# Nanobody variants against mouse folliculin

Target, the cDENN FLCN/SMCR8-type domain of mouse folliculin: QPPKLTGFKSLRHMRQVLGAPSFRMLAWHVLMGNQVIWKSRDVNLVHSAFEVLRTMLPVGCVRIIPYSSQYEEAYRCNFLGLSPPVPIPAHVLASEFVVVVEVHTATRSNLHPAGCEDDQSLSKYEFVVTSGSPVAADRVGPTILNKIEAALT

Starting nanobody, numbered sequentially along the chain: EVQVVESGGGLVQPGGSLRLSCAASGFSLIRIVVYIGWYRQAPGNQHERVAIILRDGNTFYPDSVKGRFTISRDNAKNTGYLQMNSLKSEDTAVYYCATTLLLRGRGTQWYWGQGTQVTVSS

The predicted pose of the binder on its target:
């Protein structure tokens, strides 16, 4: 059997992996059209995440840069993938209109899986989801977000 | 469990000062305090973000409070502070602290308290 690709399979899978609070924060920003930045060494994971998240938006509302060696402004892309050492300007990190997902290797994880280069398990990763204003995502949720989350549970 | 509690509000005259505190409890669960922010809401108004401090120590303020308010954090105590100087009547509001925490075994979660009233009145 060929190894299966590592990645997110669906919104339900993403919610299970990230946990409900982090997923809601991320999904809120996606629905608001805010810039979504994923910092990760695993480019295929980021590709899979963006393919899952884009299903929340109308076709014409998606502009993806899945890998970049530098920060790209929100008018160029609302989905941006960066390698971990690429700096994000401090004013972007403070923005209420940006959400950042940092992908880290879990501390107990072995990065050399026995007999397999591709690992289907996302448990080797730790996800840190942040925004300059997480409160807005919690206090005022669009009806569509509530319906989406109810369907995913 | 993890709780976030604001304190330090009260009644003060114009020109006075107050120091608000934002304490996160549940130390055994908290790996990193990622974000601390202060928000305020006066009756009839929307929430206004008045200060944030990021994990790296960078701070941001809107023009309405810049130069008068200072946010800081003490990572050893999982506590944030908002020093408010030269207070004006328009600073009267309920002040909320919002925190983003990375929790052991639970990922990133955010918390905010019930708020603390600040009243600036002559």
């Amino acid at each position: 059997q060929p190894p299966k690709l590592t990645g997110f399979k669906s919104l339900r899978h993403m919610r299970q992996v990230l946990g409900a609070p982090s997923f809601r924060m991320l999904a809120w920003h996606v629905l608001m059209g805010n810039q979504v930045i994923w910092k990760s060494r695993d480019v295929n994971l980021v590709h899979s995440a963006f393919e899952v998240l884009r299903t929340m938006l109308p076709v014409g509302c998606v502009r993806i840069i899945p890998y970049s060696s530098q920060y790209e402004e929100a008018y160029r892309c609302n989905f941006l993938g960066l390698s971990p050492p690429v700096p994000i300007p401090a004013h972007v990190l403070a923005s209420e209109f940006v959400v950042v997902v940092e992908v880290h290797t879990a501390t107990r994880s072995n990065l050399h899986p026995a007999g397999c280069e591709d690992d289907q398990s996302l448990s080797k990763y730790e996800f840190v989801v942040t925004s300059g204003s997480p409160v807005a995502a919690d206090r005022v949720g669009p009806t569509i977000l509530n319906k989406i989350e109810a369907a995913l549970t | 469990e993890v709780q976030v509690v604001e304190s330090g509000g009260g009644l003060v005259q114009p020109g006075g000062s107050l120091r608000l505190s934002c304490a996160a409890s549940g130390f055994s669960l908290i790996r990193i305090v990622v974000y601390i922010g202060w928000y305020r809401q006066a009756p009839g108004n929307q929430h206004e973000r008045v200060a944030i401090i990021l994990r790296d120590g960078n701070t941001f303020y809107p023009d309405s409070v810049k130069g008068r308010f200072t946010i800081s954090r003490d990572n050893a105590k999982n506590t944030g502070y908002l020093q408010m100087n030269s207070l004006k009547s328009e600073d009267t509001a309920v002040y909320y602290c919002a925190t983003t925490l990375l929790l052991r075994g639970r990922g990133t979660q955010w918390y905010w308290g019930q708020g603390t009233q600040v009243t600036v009145s002559s």

All structures and effects on binding were computed, and none was measured.

## Step 1: Q109V

In the Q109V variant, predicted recognition of the target was intact. Gln109, in the binder's CDR3, rested against target Pro21, and the smaller, nonpolar valine did the same, suggesting that this contact did not need an amide. The starting design remained the parent sequence, the best so far and the basis for the next mutation.

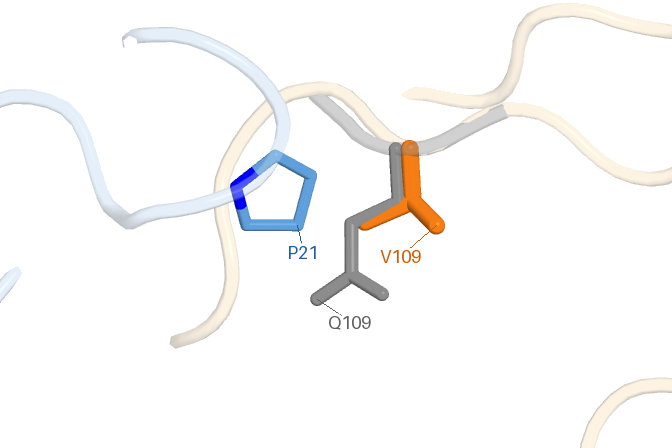
Q109V beside target Pro21, with the old side chain in gray, the new one in orange and the target in blue. Dashes in these pictures mark polar contacts in a single prediction; the discussion ignores those that don't recur across predictions.

## Step 2: L102W and Q109H

For modelled binding to the target, L102W with Q109H was beneficial. In CDR3, Leu102 lay against the target strand residues Glu126 and Val128, and the larger tryptophan also reached target His104. His109 only grazed target Pro21. The wider reach of the indole may have helped, but the pairing left neither mutation with clear credit. Both entered the parent sequence.

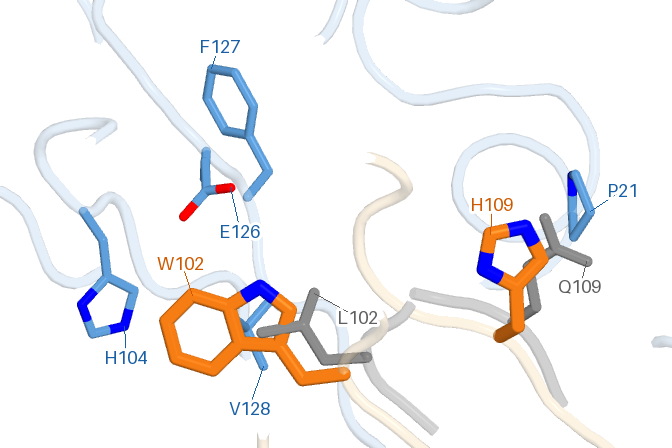
L102W and Q109H with target Pro21, His104, Glu126 and Val128.

## Step 3: R55N and W102H

For the R55N/W102H variant, predicted affinity fell far below that of the parent sequence. Arg55 in CDR2 had formed a salt bridge with target Glu102, and Trp102 had covered target His104, Glu126 and Val128. The variant could not be placed reliably on the target, so lost charge and lost nonpolar surface were only possible explanations.

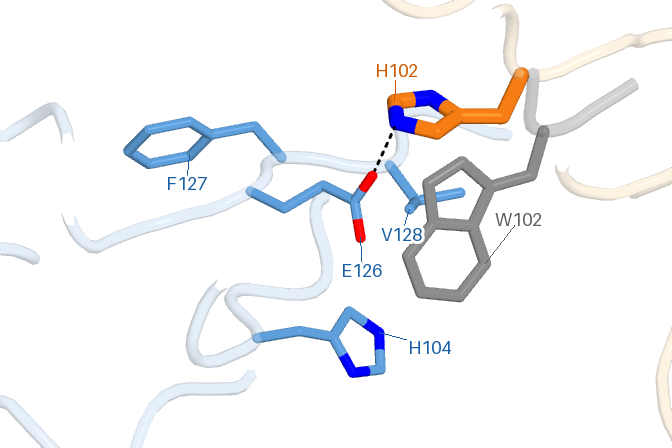
W102H with target His104, Glu126, Phe127 and Val128.

## Step 4: R31N and W102S

The R31N/W102S variant was expected to bind much less strongly. Asparagine removed the CDR1 charge that had paired with target Glu126, while serine removed the large ring lying against that same residue. Stripping both from one patch may have been too costly, although no dependable bound structure emerged to show it.

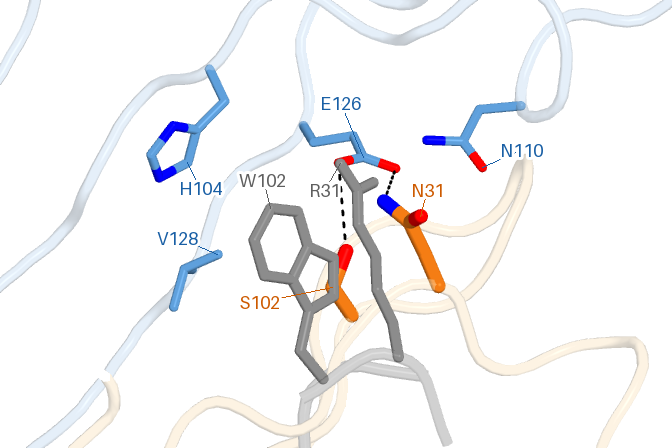
R31N and W102S with target His104, Asn110, Glu126 and Val128.

## Step 5: T100L and H109E

The binder bearing T100L and H109E was predicted to engage the target more tightly than the parent sequence did. Thr100 in CDR3 had only brushed target Val129 and Pro134, whereas the longer leucine settled against target Thr130. Glu109 met target Pro21 more fully than histidine had. In CDR1, Tyr35 moved its hydrogen bond from the backbone of target Gly132 to that of Leu93. A closer fit at either mutated site could have explained the gain, and both mutations were carried forward.

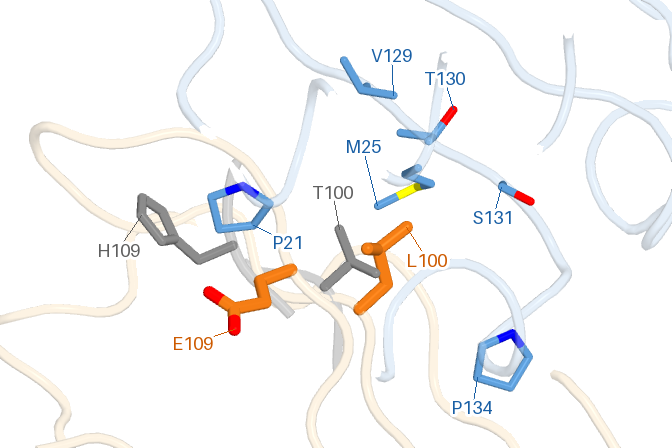
T100L and H109E with target Pro21, Val129, Thr130 and Pro134.

## Step 6: I32S and Y35P

I32S with Y35P gave what was predicted to be a poorer binder than the parent sequence. CDR1 position 32 had no steady target contact before or after. Pro35 lost the tyrosine's hydrogen bond to the target Leu93 backbone and scarcely reached target Ser131 and Gly132. Proline also restricts the backbone and may have disturbed the loop, though an indirect effect of Ser32 could not be excluded.

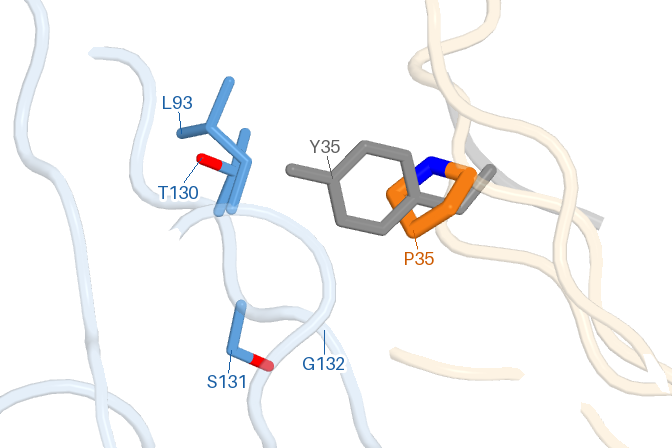
Y35P with target Leu93, Thr130, Ser131 and Gly132.

## Step 7: R55I and N58S

In the R55I/N58S variant, computed recognition of the target was far poorer. In the parent's CDR2, Arg55 only skimmed target Glu102, and Asn58 leaned on Ala90 in a target helix. No trustworthy binding arrangement was found for the variant, and these modest contacts did not explain so large a loss.

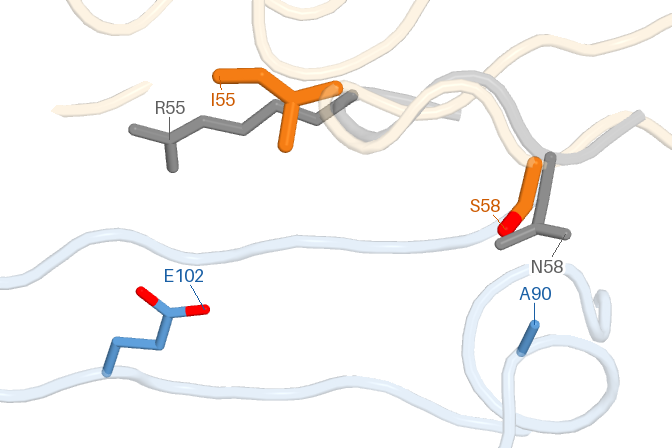
R55I and N58S with target Ala90 and Glu102.

## Step 8: L100N and W110L

For predicted binding, L100N with W110L was very harmful. Trp110 in CDR3 had spanned target Met25, Gly132, Ser133 and Pro134 and hydrogen-bonded to the backbone of target Ser131. Leucine touched target Met25, Pro134 and Ala137 but lacked that bond, while Asn100 hardly reached target Thr130. Either mutation could have loosened the hold on the target's strand and the loop following it.

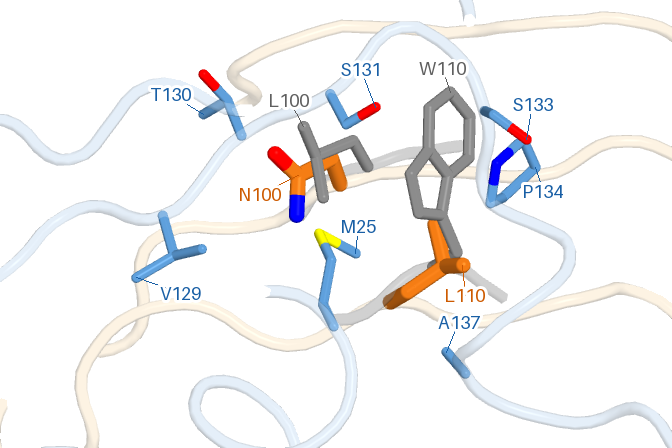
L100N and W110L with target Met25, Thr130, Ser131, Pro134 and Ala137.

## Step 9: T59A and F60H

For the T59A/F60H variant, modelled affinity stayed level with that of the parent sequence. CDR2 position 59 made no lasting target contact with either side chain. His60 lay against target Ala90, His91 and Ala94 just as phenylalanine had, suggesting that this helical surface accepted a more polar flat ring. Neither mutation was kept.

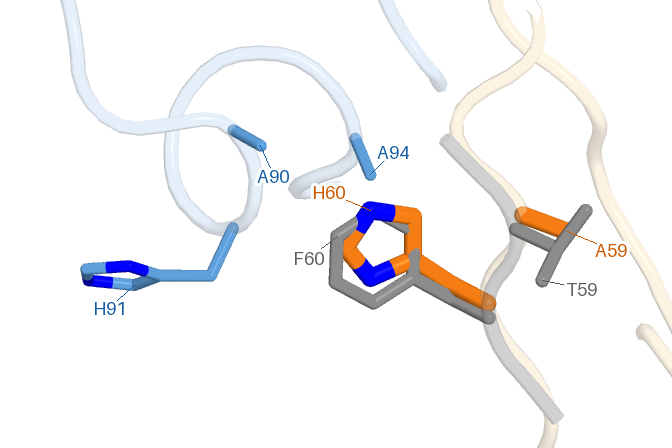
T59A and F60H with target Ala90, His91 and Ala94.

## Step 10: W102L and W110I

The W102L/W110I variant was predicted to bind far less strongly. Leu102 preserved the contacts with target Glu126 and Val128. Ile110, however, retained only target Pro134, giving up Met25, Gly132, Ser133 and the bond to Ser131. Binder Tyr35 also lost its bond to target Leu93. The contacts pointed toward position 110, although the pair alone could not establish that.

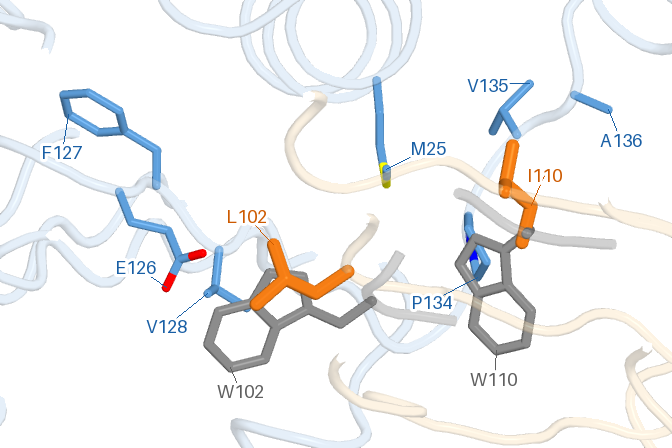
W102L and W110I with target Met25, Glu126, Val128 and Pro134.

## Step 11: W110L

The binder bearing W110L alone was computed to engage the target much less tightly than the parent sequence did. It had no reliable bound structure, but the single mutation isolated the importance of Trp110. An indole offers both a broad flat face and an NH donor, which plausibly suited the exposed backbone of the target loop from Ser131 to Pro134. Leucine, though hydrophobic, offers neither.

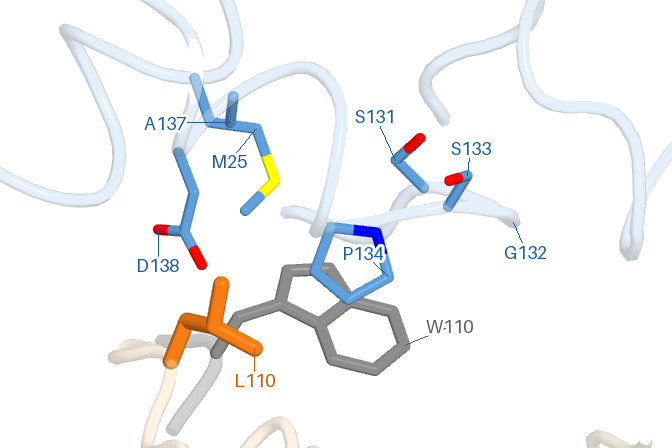
W110L with target Met25, Ser131, Gly132, Ser133 and Pro134.

## Step 12: T108S

T108S gave a binder expected to be on par with the parent sequence. Like threonine, serine at this CDR3 position hydrogen-bonded through its backbone to target Ser22 and also bonded to the backbone of target Val129. Serine retains the hydroxyl and lacks only a methyl group, which therefore seemed dispensable. The parent kept Thr108.

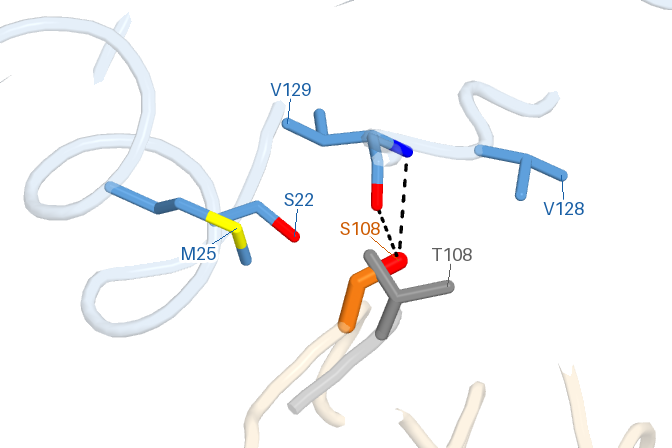
T108S with target Ser22, Met25, Val128 and Val129.

## Step 13: Y35N and L100Q

In the Y35N/L100Q variant, predicted recognition of the target was preserved. Asn35 bonded to the backbone of target Ser131 instead of Leu93. Gln100 stayed against target Thr130 and added hydrogen bonds to the Val129 and Ser131 backbone, while binder Trp110 lost its own bond to Ser131. The new polar contacts may have roughly offset those lost. The parent sequence was unchanged.

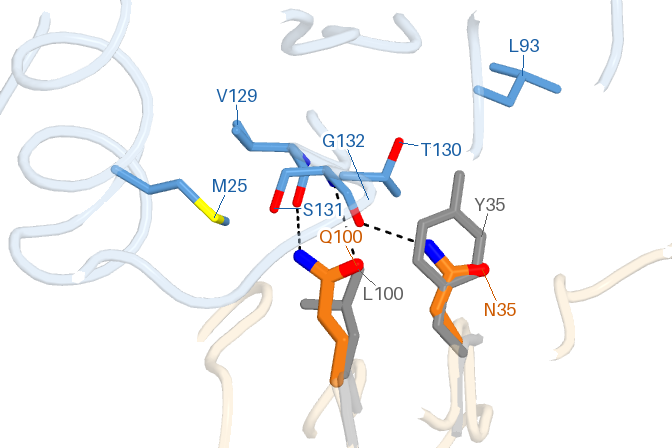
Y35N and L100Q with target Leu93, Val129, Thr130 and Ser131.

## Step 14: Y35F and W102L

For computed binding, Y35F with W102L was inconsequential. Phe35 remained against target Ser131 and Gly132 but, lacking a hydroxyl, made no bond to target Leu93. Leu102 kept target Val128 and lost Glu126. The binder's framework residues Tyr39 and His47 gained hydrogen bonds to target Gly132 and Arg139 respectively, perhaps in compensation. The pair was not adopted.

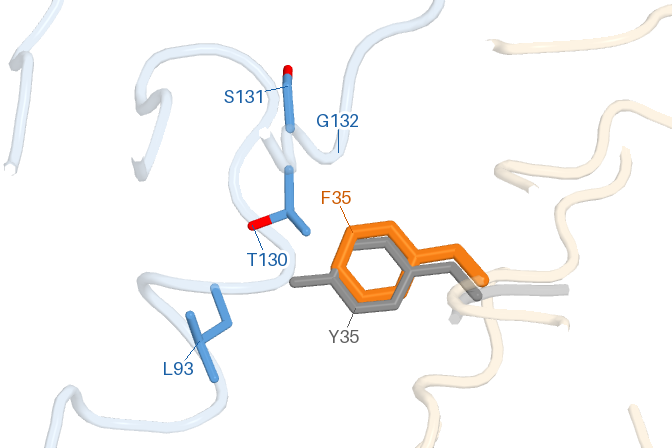
Y35F with target Leu93, Thr130, Ser131 and Gly132.

## Step 15: Y35Q and E109F

For the Y35Q/E109F variant, expected affinity fell relative to the parent sequence. Phe109 met target Pro21 as glutamate had. Gln35 bonded to the target Ser131 backbone, while binder Trp110 lost its bond there along with its contacts to target Gly132 and Ser133. A less well seated tryptophan was a plausible cause, though replacing the charge at position 109 could also have mattered.

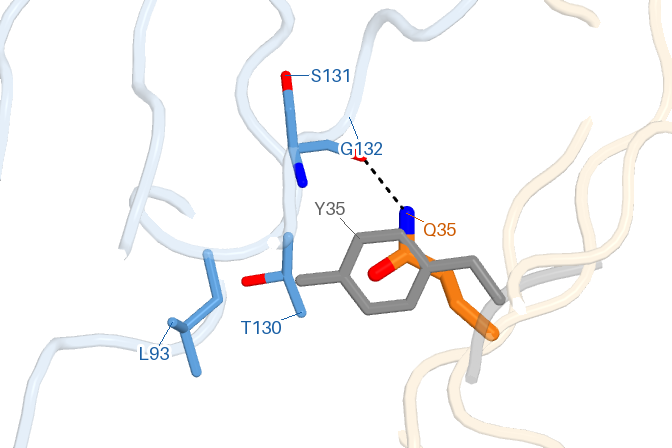
Y35Q with target Leu93, Thr130, Ser131 and Gly132.

## Step 16: W102L

The W102L variant was predicted to bind slightly more strongly. Leucine, the starting residue here, gave up target Glu126 and made only glancing contact with Val128, so the local contacts did not explain the gain. A new hydrogen bond from binder framework Trp112 to the target Pro134 backbone may have contributed. The large ring at position 102 was evidently unnecessary in this background, and W102L entered the parent sequence.

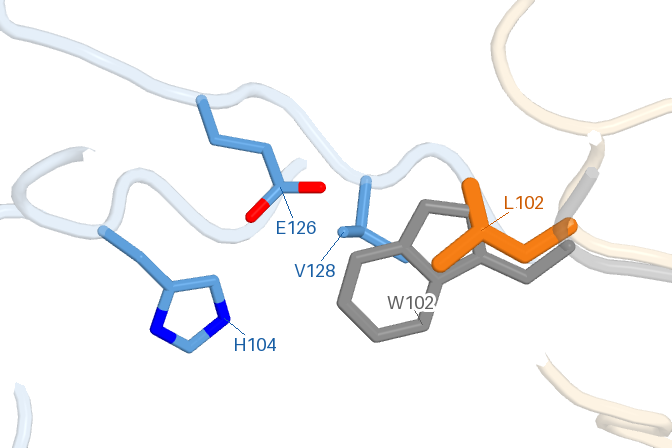
W102L with target His104, Glu126 and Val128.

## Step 17: Y35Q and F60H

The binder bearing Y35Q and F60H was modelled as engaging the target less tightly than the parent sequence did. His60 kept the contacts with target Ala90, His91 and Ala94 and added a bond to the Ala90 backbone. Gln35 again traded target Leu93 for Ser131, and binder Trp110 again lost its bond there. Since F60H had been tolerated in step 9, glutamine seemed the likelier cause, though it was not tested alone.

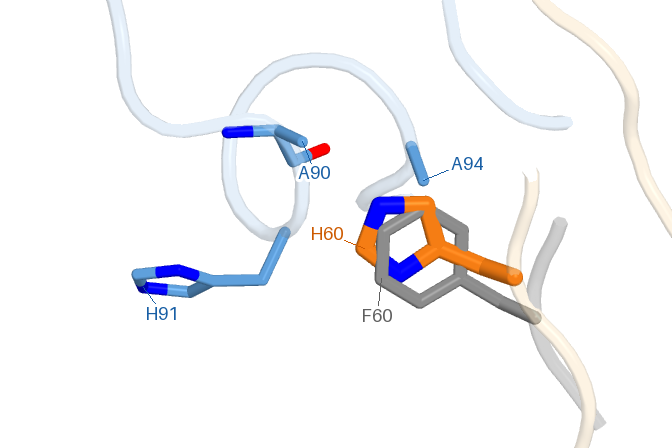
F60H with target Ala90, His91 and Ala94.

## Step 18: Y35I

Y35I left the binder about equal to the parent sequence in predicted binding. Isoleucine lost the bond to target Leu93 and only brushed target Thr130, Ser131 and Gly132, so neither the tyrosine's ring nor its hydroxyl appeared essential. New contacts from binder His47 and Trp112 to target Arg139 may have made up the difference. Tyr35 was retained.

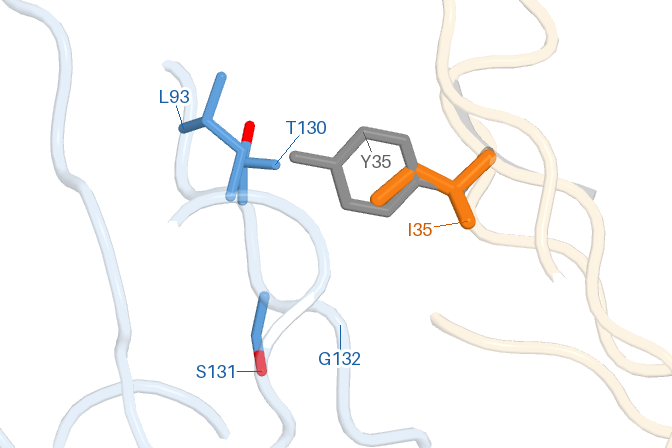
Y35I with target Leu93, Thr130, Ser131 and Gly132.

## The resulting design: T100L and Q109E

The best design overall came from step 16: EVQVVESGGGLVQPGGSLRLSCAASGFSLIRIVVYIGWYRQAPGNQHERVAIILRDGNTFYPDSVKGRFTISRDNAKNTGYLQMNSLKSEDTAVYYCATLLLLRGRGTEWYWGQGTQVTVSS

With position 102 back to leucine, it differed from the start only by T100L and Q109E. Its predicted binding was far better than that of the start, and its interface was modelled with confidence.

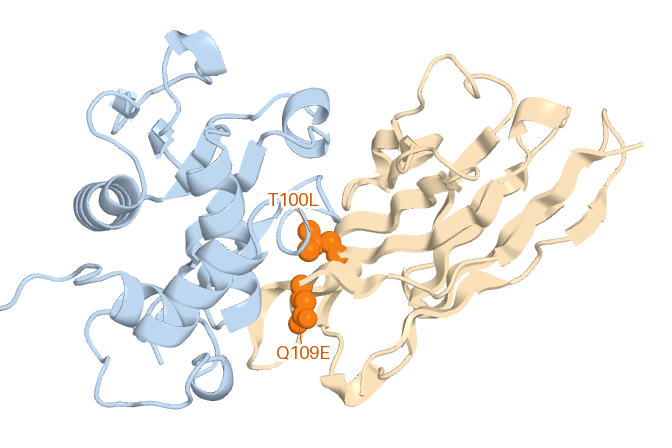
The whole final complex, with the target in pale blue, the binder in pale orange and the T100L and Q109E side chains as orange spheres.

## What the predictions favored

The clearest preference was for tryptophan at binder position 110, lying along the target loop from Ser131 to Pro134 and bonding to its backbone. Around it, the predictions favored Leu100 against target Thr130 together with Glu109 against target Pro21. Either small hydroxyl residue served at position 108, beside target Ser22 and Val129. Position 102 accepted leucine or tryptophan, with leucine slightly ahead.

Outside CDR3, the best design paired Arg31 with target Glu126 and bonded framework Arg49 to the backbone of target Ala94 and Gly132. Binder Leu54, Asn58 and Phe60 covered the target helix around Ala90, where a histidine ring at position 60 was also tolerated. Position 35 accepted tyrosine or isoleucine and, within pairs, phenylalanine or asparagine.

The predictions argued most strongly against a smaller aliphatic residue in place of Trp110. They also disfavored variants with proline or glutamine at position 35, histidine or serine at 102, or replacements of Arg31, Arg55 or Asn58, although all of these came in pairs and their separate costs remained unknown.